Designing a minibinder against SpaI

An arginine projects from a strand of Bacillus subtilis SpaI, with a proline and a phenylalanine nearby and a long loop beyond them. The starting minibinder lays its second helix across this surface. All structures and outcomes here are computed, with no measured affinity behind them.

Target: GSTMHFTDDNENDTSETMESLIDKGKLDQVVYDDQLYHLKEKVDEDKKGKVIGAIGQTFFVDGDGKRWSEEELKEPYISNNPDEIREKKPLRYGKVYSTNEDSDAKDEIIVEFNREYYRAVLIKNEKE

Starting binder: SREMLEALARRIEGAINAIAALKEEKAQYERALKEAEEDDKDDIEFTIAEVQMKIYYNNSVLANSIKYYKEELKRYLAQ

Computed backbone of the complex, before any changes:
């Protein structure tokens, strides 16, 4: 029989995507390396260690929180009310860093979001 | 009215000029991105995204102004 206690690392894998999190309004969560992290406080640049990867994605949301895909954005928005033509805001998720204290730990990482660095904590044992 | 048609034509021209200027600005940042140090790239990518949003906004202004121009022209010619 299989004893998968220590080899169940994939139990924390998520089927979530950045698109889905944004669509659900969960802007304080990110997907990195198939795992879900909760963005916490902003940190100073000196807290980051080495680059370990990147999310490297840009999304656009309107004032109501609706995400607009590139396909939707390429089509001009036509309105019978000209005052309803609104700019969307970018959400840019950039590189991912280890912390400067433990470059091998993956339960706490640093995520670059909209020019700022955020501590991000792995969401363990979260079930779908 | 003729005045409305002229105002809409100016808005159309203004949107076209704004889009051209924004695309040039985007191209400048894209070139800067290629030369940037790795630590600076995400900031430049964010700036590119901001410029792209202004392009999308002006595309919508242009399309709406053209629509309104056509509608106003029909009214003007029906008088």
């Amino acid at each position: 029989g299989s004893t998968m206690h220590f080899t169940d690392d994939n139990e924390n894998d998520t089927s979530e995507t950045m698109e889905s999190l944004i669509d659900k309004g969960k802007l304080d969560q990110v997907v990195y390396d198939d795992q879900l992290y909760h963005l916490k406080e902003k940190v100073d640049e000196d807290k980051k260690g080495k680059v370990i990867g990147a999310i490297g994605q840009t999304f656009f949301v309107d004032g109501d929180g609706k995400r607009w895909s590139e396909e939707e954005l390429k089509e001009p928005y036509i309105s019978n009310n000209p005052d309803e033509i609104r700019e969307k805001k970018p959400l840019r998720y950039g590189k991912v860093y280890s912390t400067n204290e433990d470059s091998d730990a993956k339960d706490e990482i640093i995520v670059e979001f909209n020019r700022e660095y955020y501590r991000a904590v792995l969401i363990k044992n979260e079930k779908e | 009215s003729r005045e409305m048609l002229e105002a809409l034509a100016r808005r159309i021209e203004g949107a076209i000029n704004a889009i051209a200027a924004l695309k040039e600005e985007k191209a400048q940042y894209e070139r800067a991105l290629k030369e940037a140090e790795e630590d600076d790239k995400d900031d430049i990518e964010f700036t590119i995204a901001e410029v792209q949003m202004k392009i999308y906004y002006n595309n919508s202004v242009l399309a709406n102004s053209i629509k309104y121009y056509k509608e106003e022209l029909k009214r003007y010619l029906a008088q």

Replacements are always in the binder, and each variant is built on and compared with the running best, initially the starting design.

K41→Q/D43→F/A49→Y/Y57→F on the target: probable wash. Binder F43 trades a salt bridge with target R115 for packing on E112, R115 and Y117, while binder Y49 extends to target T58. F57 contacts much the same loop stretch as the tyrosine, and position 41 has no steady contact. Binder E38 loses its salt bridge to target K95, so gains and losses may cancel. Nothing is kept.

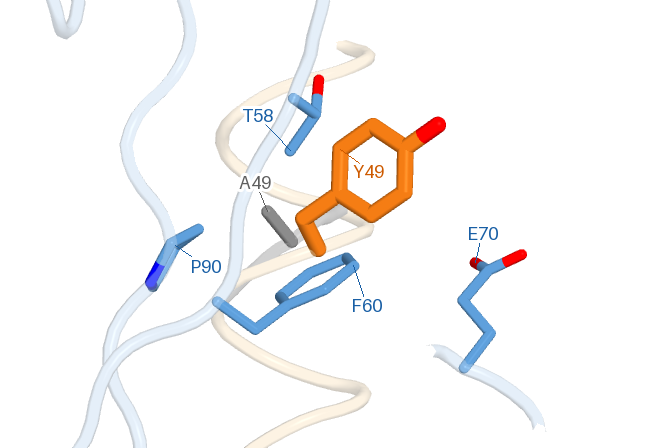
A49→Y beside target T58, F60 and P90, with the old side chain gray, the new one orange and target residues blue. Each close-up shows one of several predicted models, with close polar atoms joined by dashes; the discussion ignores those that don't recur across predictions.

Following D42→E, the complex is predicted to be less stable. Binder D42 pairs with target R92 and K95 and hydrogen-bonds to the K95 backbone. Glutamate keeps the charge but yields no reliable placement, so its extra length may suit this arrangement poorly.

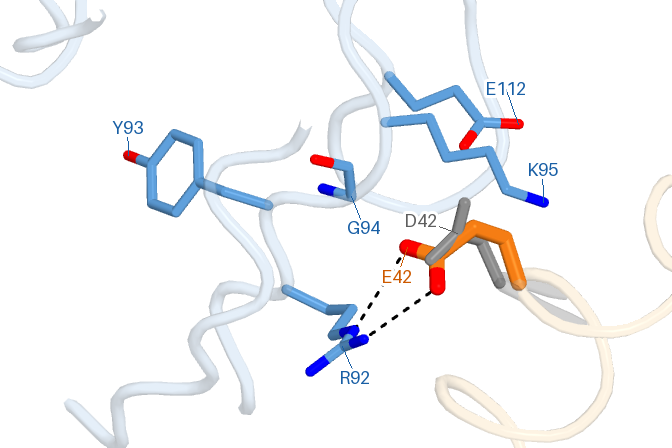
D42→E near target R92, K95 and E112.

M4→R/D42→E is likely a setback. Binder R4, on the first helix, gains a salt bridge with target D83. Binder E42 holds target R92 but lets go of K95 and stays near the like-charged E112. The new ion pair apparently does not make up for this.

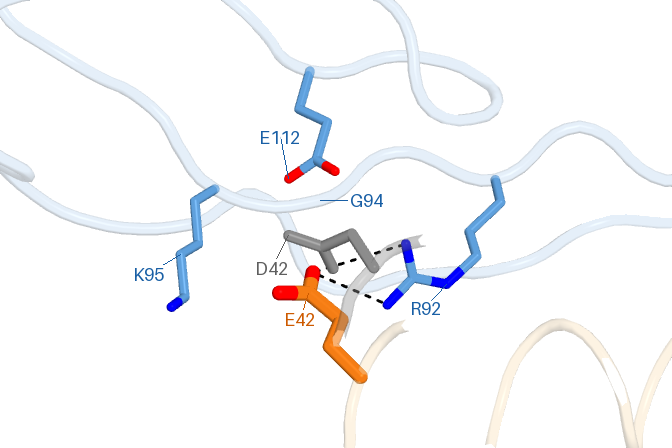
D42→E among target R92, G94, K95 and E112.

With Y56→R/Y57→R, the binder appears, in the model, to bind far less tightly. The tyrosine at 56 packs on target L73 and K74, and the one at 57 on I85 and E87. The variant has no trustworthy pose. A positive charge beside target K74 could be at fault, but the two replacements are not separated.

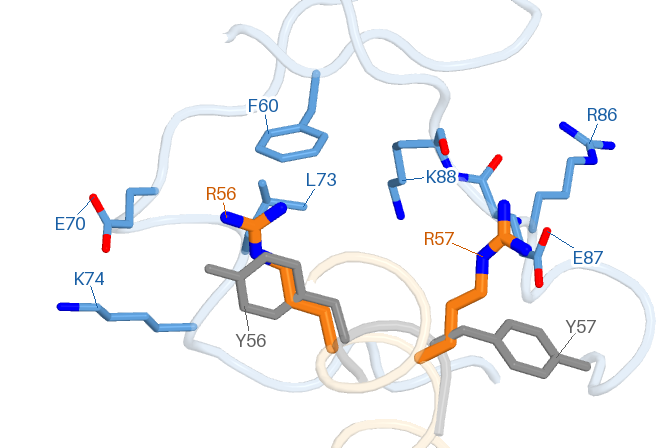
Y56→R/Y57→R overlaid on the earlier pose, near target L73, K74 and E87.

With N64→Q in place, binding holds steady, per model. Binder N64 hydrogen-bonds to the backbone of target Y77 and S79, whereas the longer glutamine reaches that of S79, N81 and P82. The loop seems to offer partners for either amide, and the starting design remains the running best.

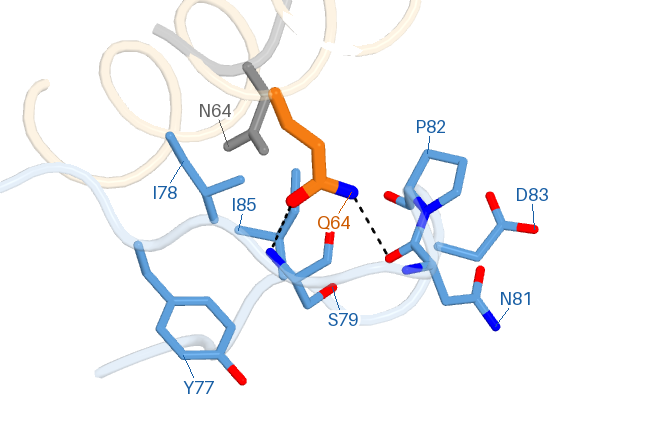
N64→Q along target Y77, S79, N81 and P82.

E45→I/A63→E on the target: probable large impairment. Binder E45 lies against target R92, and A63 against P76. The pair removes an acid from beside an arginine and puts one into a small nonpolar contact. Either could explain why no dependable pose emerges.

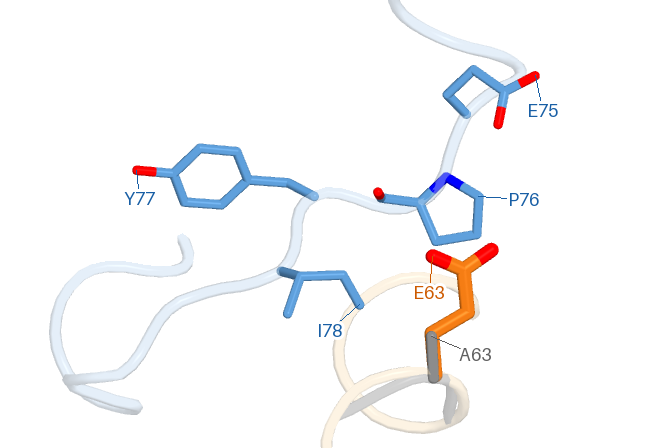
A63→E superimposed on the earlier pose, by target P76 and I78.

Following E50→M, the modelled complex is much less stable. Binder E50 forms a salt bridge with target R115, which methionine cannot do, and the binder's placement becomes uncertain. As the only replacement, it suggests that this ion pair matters greatly.

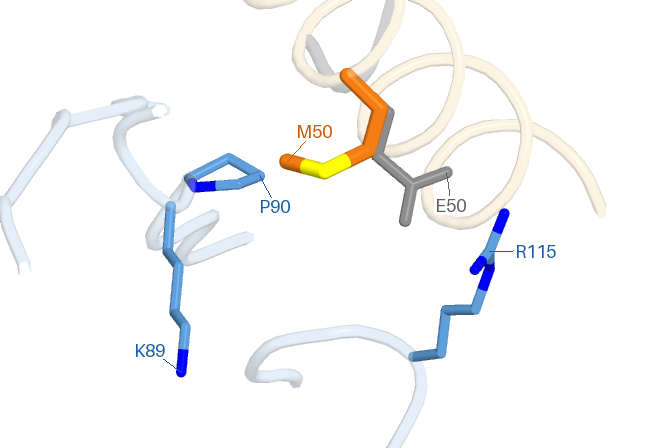
E50→M set on the earlier pose, near target K89, P90 and R115.

E38→D/E45→Y/F46→T/S60→F is likely a major setback. It shortens the acid facing target K95, neutralizes one beside R92 and removes the ring at binder position 46. It also puts a bulky ring where binder S60 hydrogen-bonds to the backbone of target Y77. No firm pose results, and the blame cannot be divided.

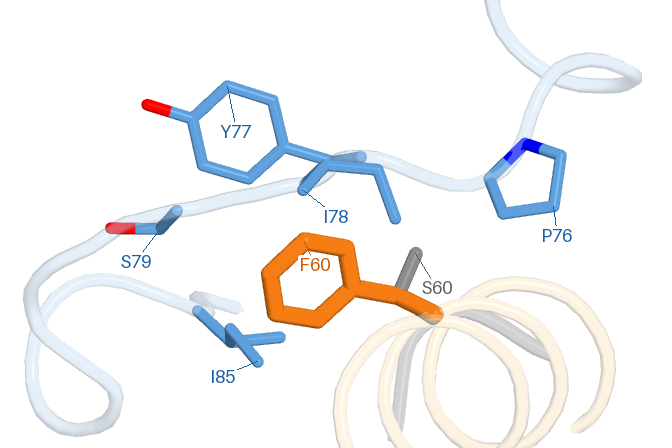
S60→F overlaid on the earlier pose, against target P76, Y77 and I85.

With F46→A/N59→D, the binder is predicted to bind far less tightly. Binder F46 rests on target P90, R92, N114 and R115, while N59 only grazes P76. Flat rings pack well against proline and arginine, so losing this one is the likelier cause of the unsettled pose, though the added acid may contribute.

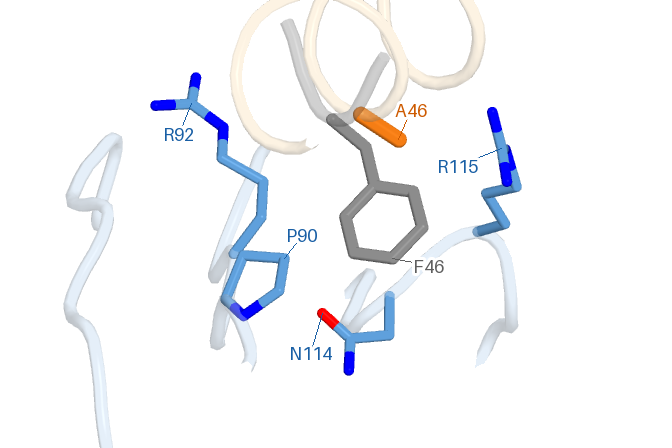
F46→A in the earlier pose, facing target P90, R92, N114 and R115.

Under D39→Q/D43→Q/E45→W/N64→I, binding drops sharply, per model. Binder D39 has no steady partner, but D43 and E45 face target R115 and R92, and isoleucine cannot reproduce the side-chain hydrogen bonds of N64 to the loop. The pose is unreliable, perhaps because so much polar pairing goes at once.

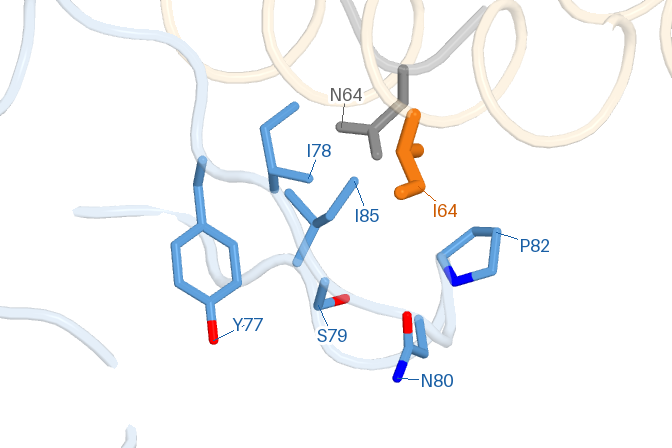
N64→I beside target Y77, I78, S79 and I85.

A49→L on the target: probable improvement. Leucine keeps the alanine's contacts with target F60 and P90 and also reaches R92, plausibly filling spare room on a nonpolar patch. Binder M53 now touches target P90, binder E45 pairs with target R92, and binder Y56 hydrogen-bonds to target E70. Although binder E38 leaves target K95, this variant becomes the running best.

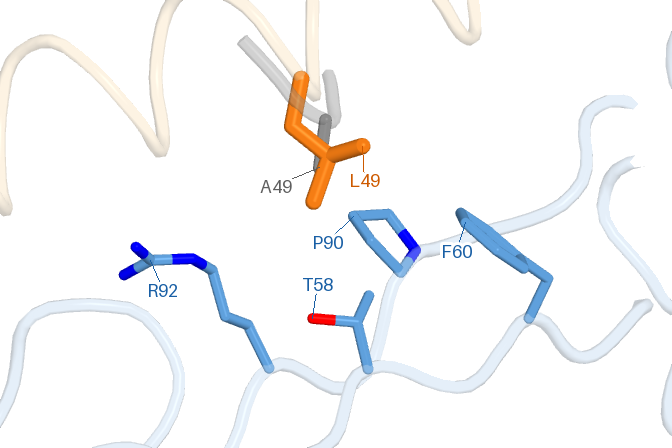
A49→L against target F60, P90 and R92.

Following D43→E/K54→L, the complex is expected to be far less stable. Binder D43 pairs with target R115, and K54 only brushes E87. Lengthening the acid or removing the positive charge might matter, but these modest contacts do not really explain the loss of a credible pose.

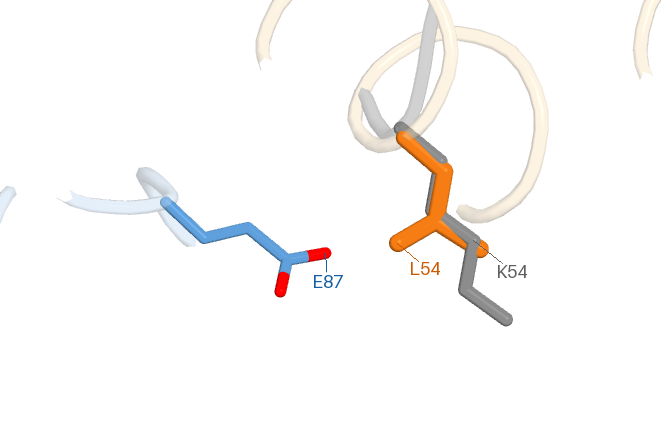
K54→L superimposed on the earlier pose, near target E87.

E45→Y/Y68→H is likely a setback. Binder Y45 still packs on target R92 but forms no salt bridge. Binder Y68 hydrogen-bonds to the backbone of target S79 and N80 and packs on P82, whereas the shorter histidine hardly reaches the loop. Both losses may count.

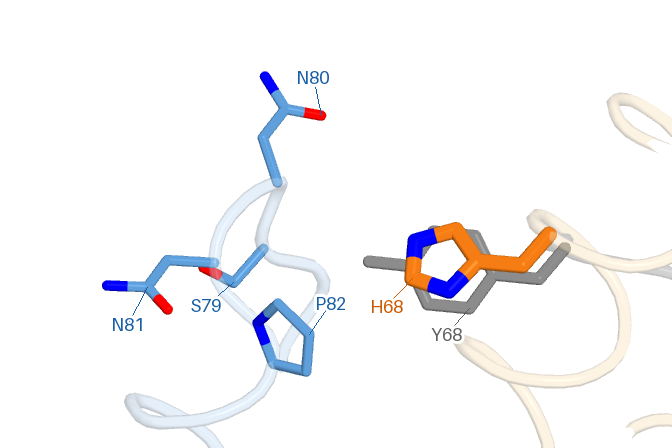
Y68→H by target S79, N80 and P82.

With N64→Q, now alongside L49, the binder appears in the model to bind just as tightly. Glutamine exchanges the hydrogen bond to the target's Y77 backbone for bonds to N81, P82 and E84, and retains S79. The wider network brings no clear gain, so it is not kept.

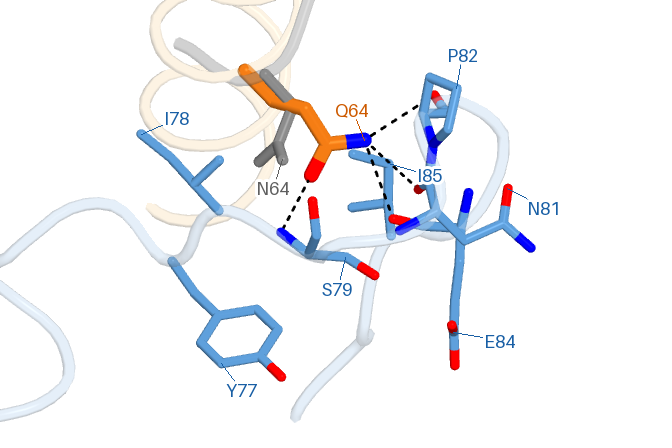
N64→Q along target S79, N81, P82 and E84.

Given D42→E/Y56→V, binding rises, per model. In the running best, binder D42 has already lost target K95, which may be why glutamate is tolerated here. It keeps the salt bridge to target R92 and adds packing on R92 and E112. Valine gives up the tyrosine's contacts with target E70 and K74 and scarcely meets L73, so the contacts explain the gain poorly. Both replacements carry forward.

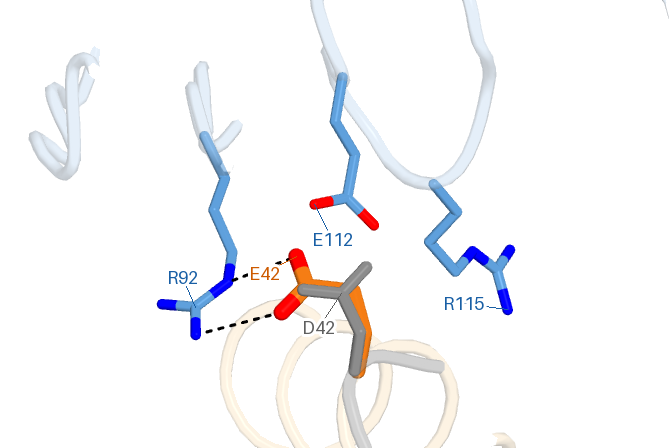
D42→E near target R92, E112 and R115.

M4→R/V56→Y/Y57→R/N64→Q on the target: probable improvement. The restored binder Y56 hydrogen-bonds to target E70 and packs on L73 and K74. Binder R57 keeps packing on target I85 and E87 and adds a salt bridge with E87. Binder Q64 bonds to the loop backbone, and R4 just skims target P82. No single replacement can be credited, but arginine at 57 is evidently acceptable in this setting. This is the new running best.

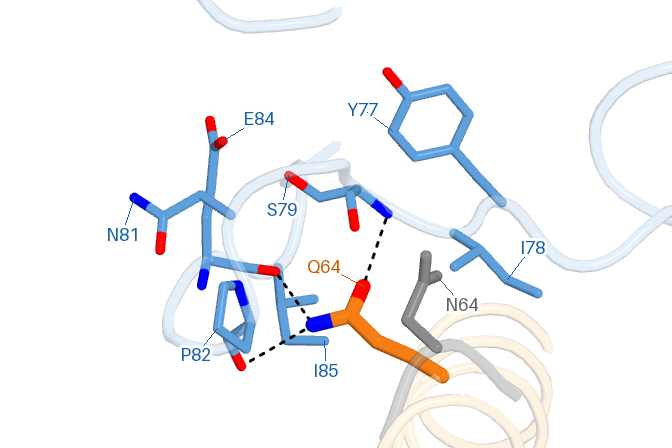
N64→Q beside target I78, S79, P82 and E84.

Following Y56→K, the predicted complex is much less stable, with no convincing pose. Lysine removes the ring from target L73 and brings a positive charge near K74. Since valine was tolerated here and arginine appeared in a much poorer variant, the charge is a likelier problem than the missing ring alone.

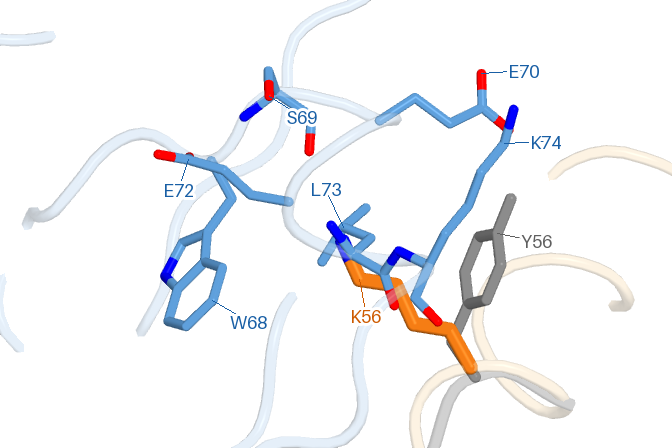
Y56→K overlaid on the earlier pose, near target E70, L73 and K74.

D43→E/E45→I/R57→E/K67→N is likely a severe setback. Binder E57 would face target E87 with a like charge, I45 cannot pair with target R92, and N67 shortens the chain resting on target I78. Position 43 by now hardly meets target R115. The lost ion pairs are plausible reasons for the uncertain placement.

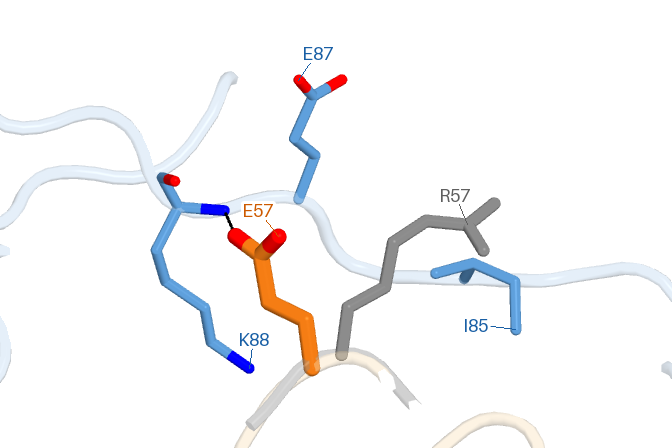
R57→E near target I85, E87 and K88.

With E42→Q/Y56→F/K67→R/Y68→H, the binder is expected to bind far less tightly. These conservative-looking replacements remove a charge facing target R92, the hydroxyl that can bond to E70 and the tyrosine reaching S79 and N80, and they alter the contact with I78. No secure pose remains to show which matters most.

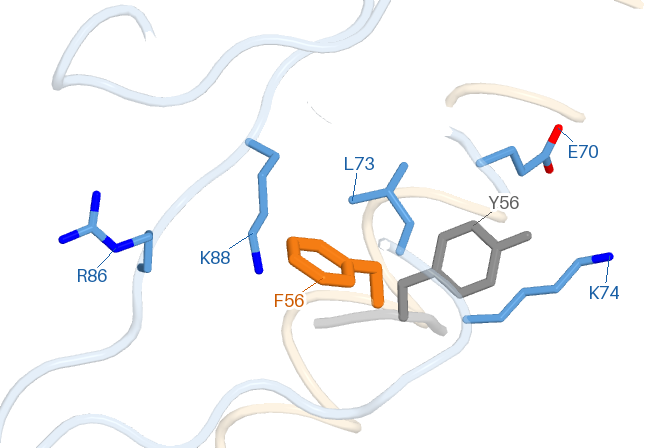
Y56→F set on the earlier pose, by target E70, L73 and K74.

The best design overall carries M4→R/D42→E/A49→L/Y57→R/N64→Q. It is predicted to bind far better than the start, with a confidently modelled interface.

Final binder: SRERLEALARRIEGAINAIAALKEEKAQYERALKEAEEDDKEDIEFTILEVQMKIYRNNSVLAQSIKYYKEELKRYLAQ

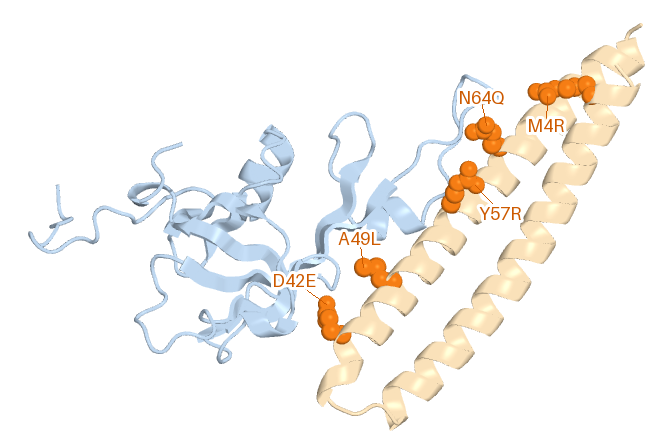
The final complex, with the target pale blue, the binder pale orange and side chains that differ from the start as orange spheres.

The predictions favor a helix with a nonpolar center and well-placed charges around it. Binder F46, L49 and M53 cover the target patch around F60 and P90, and leucine at 49 is the one gain traced to a single replacement. Acids at binder positions 42 and 45 face target R92, and one at 50 meets R115, the best-supported ion pair. Whether aspartate or glutamate suits 42 depends on the rest of the design.

Farther along, the predictions favor tyrosine at binder position 56, though valine is tolerated, and accept arginine or an aromatic ring at 57, opposite target I85 and E87. The target loop is matched by small residues at binder positions 60 and 63, with backbone hydrogen bonds from serine at 60, either amide at 64 and tyrosine at 68. The clearest things to avoid are losing the acid at 50 and placing a positive charge at 56. Shrinking F46, neutralizing E45, putting an acid at 57 or 63, adding bulk at 60 and shortening Y68 also look unfavorable, though each is seen only alongside other replacements.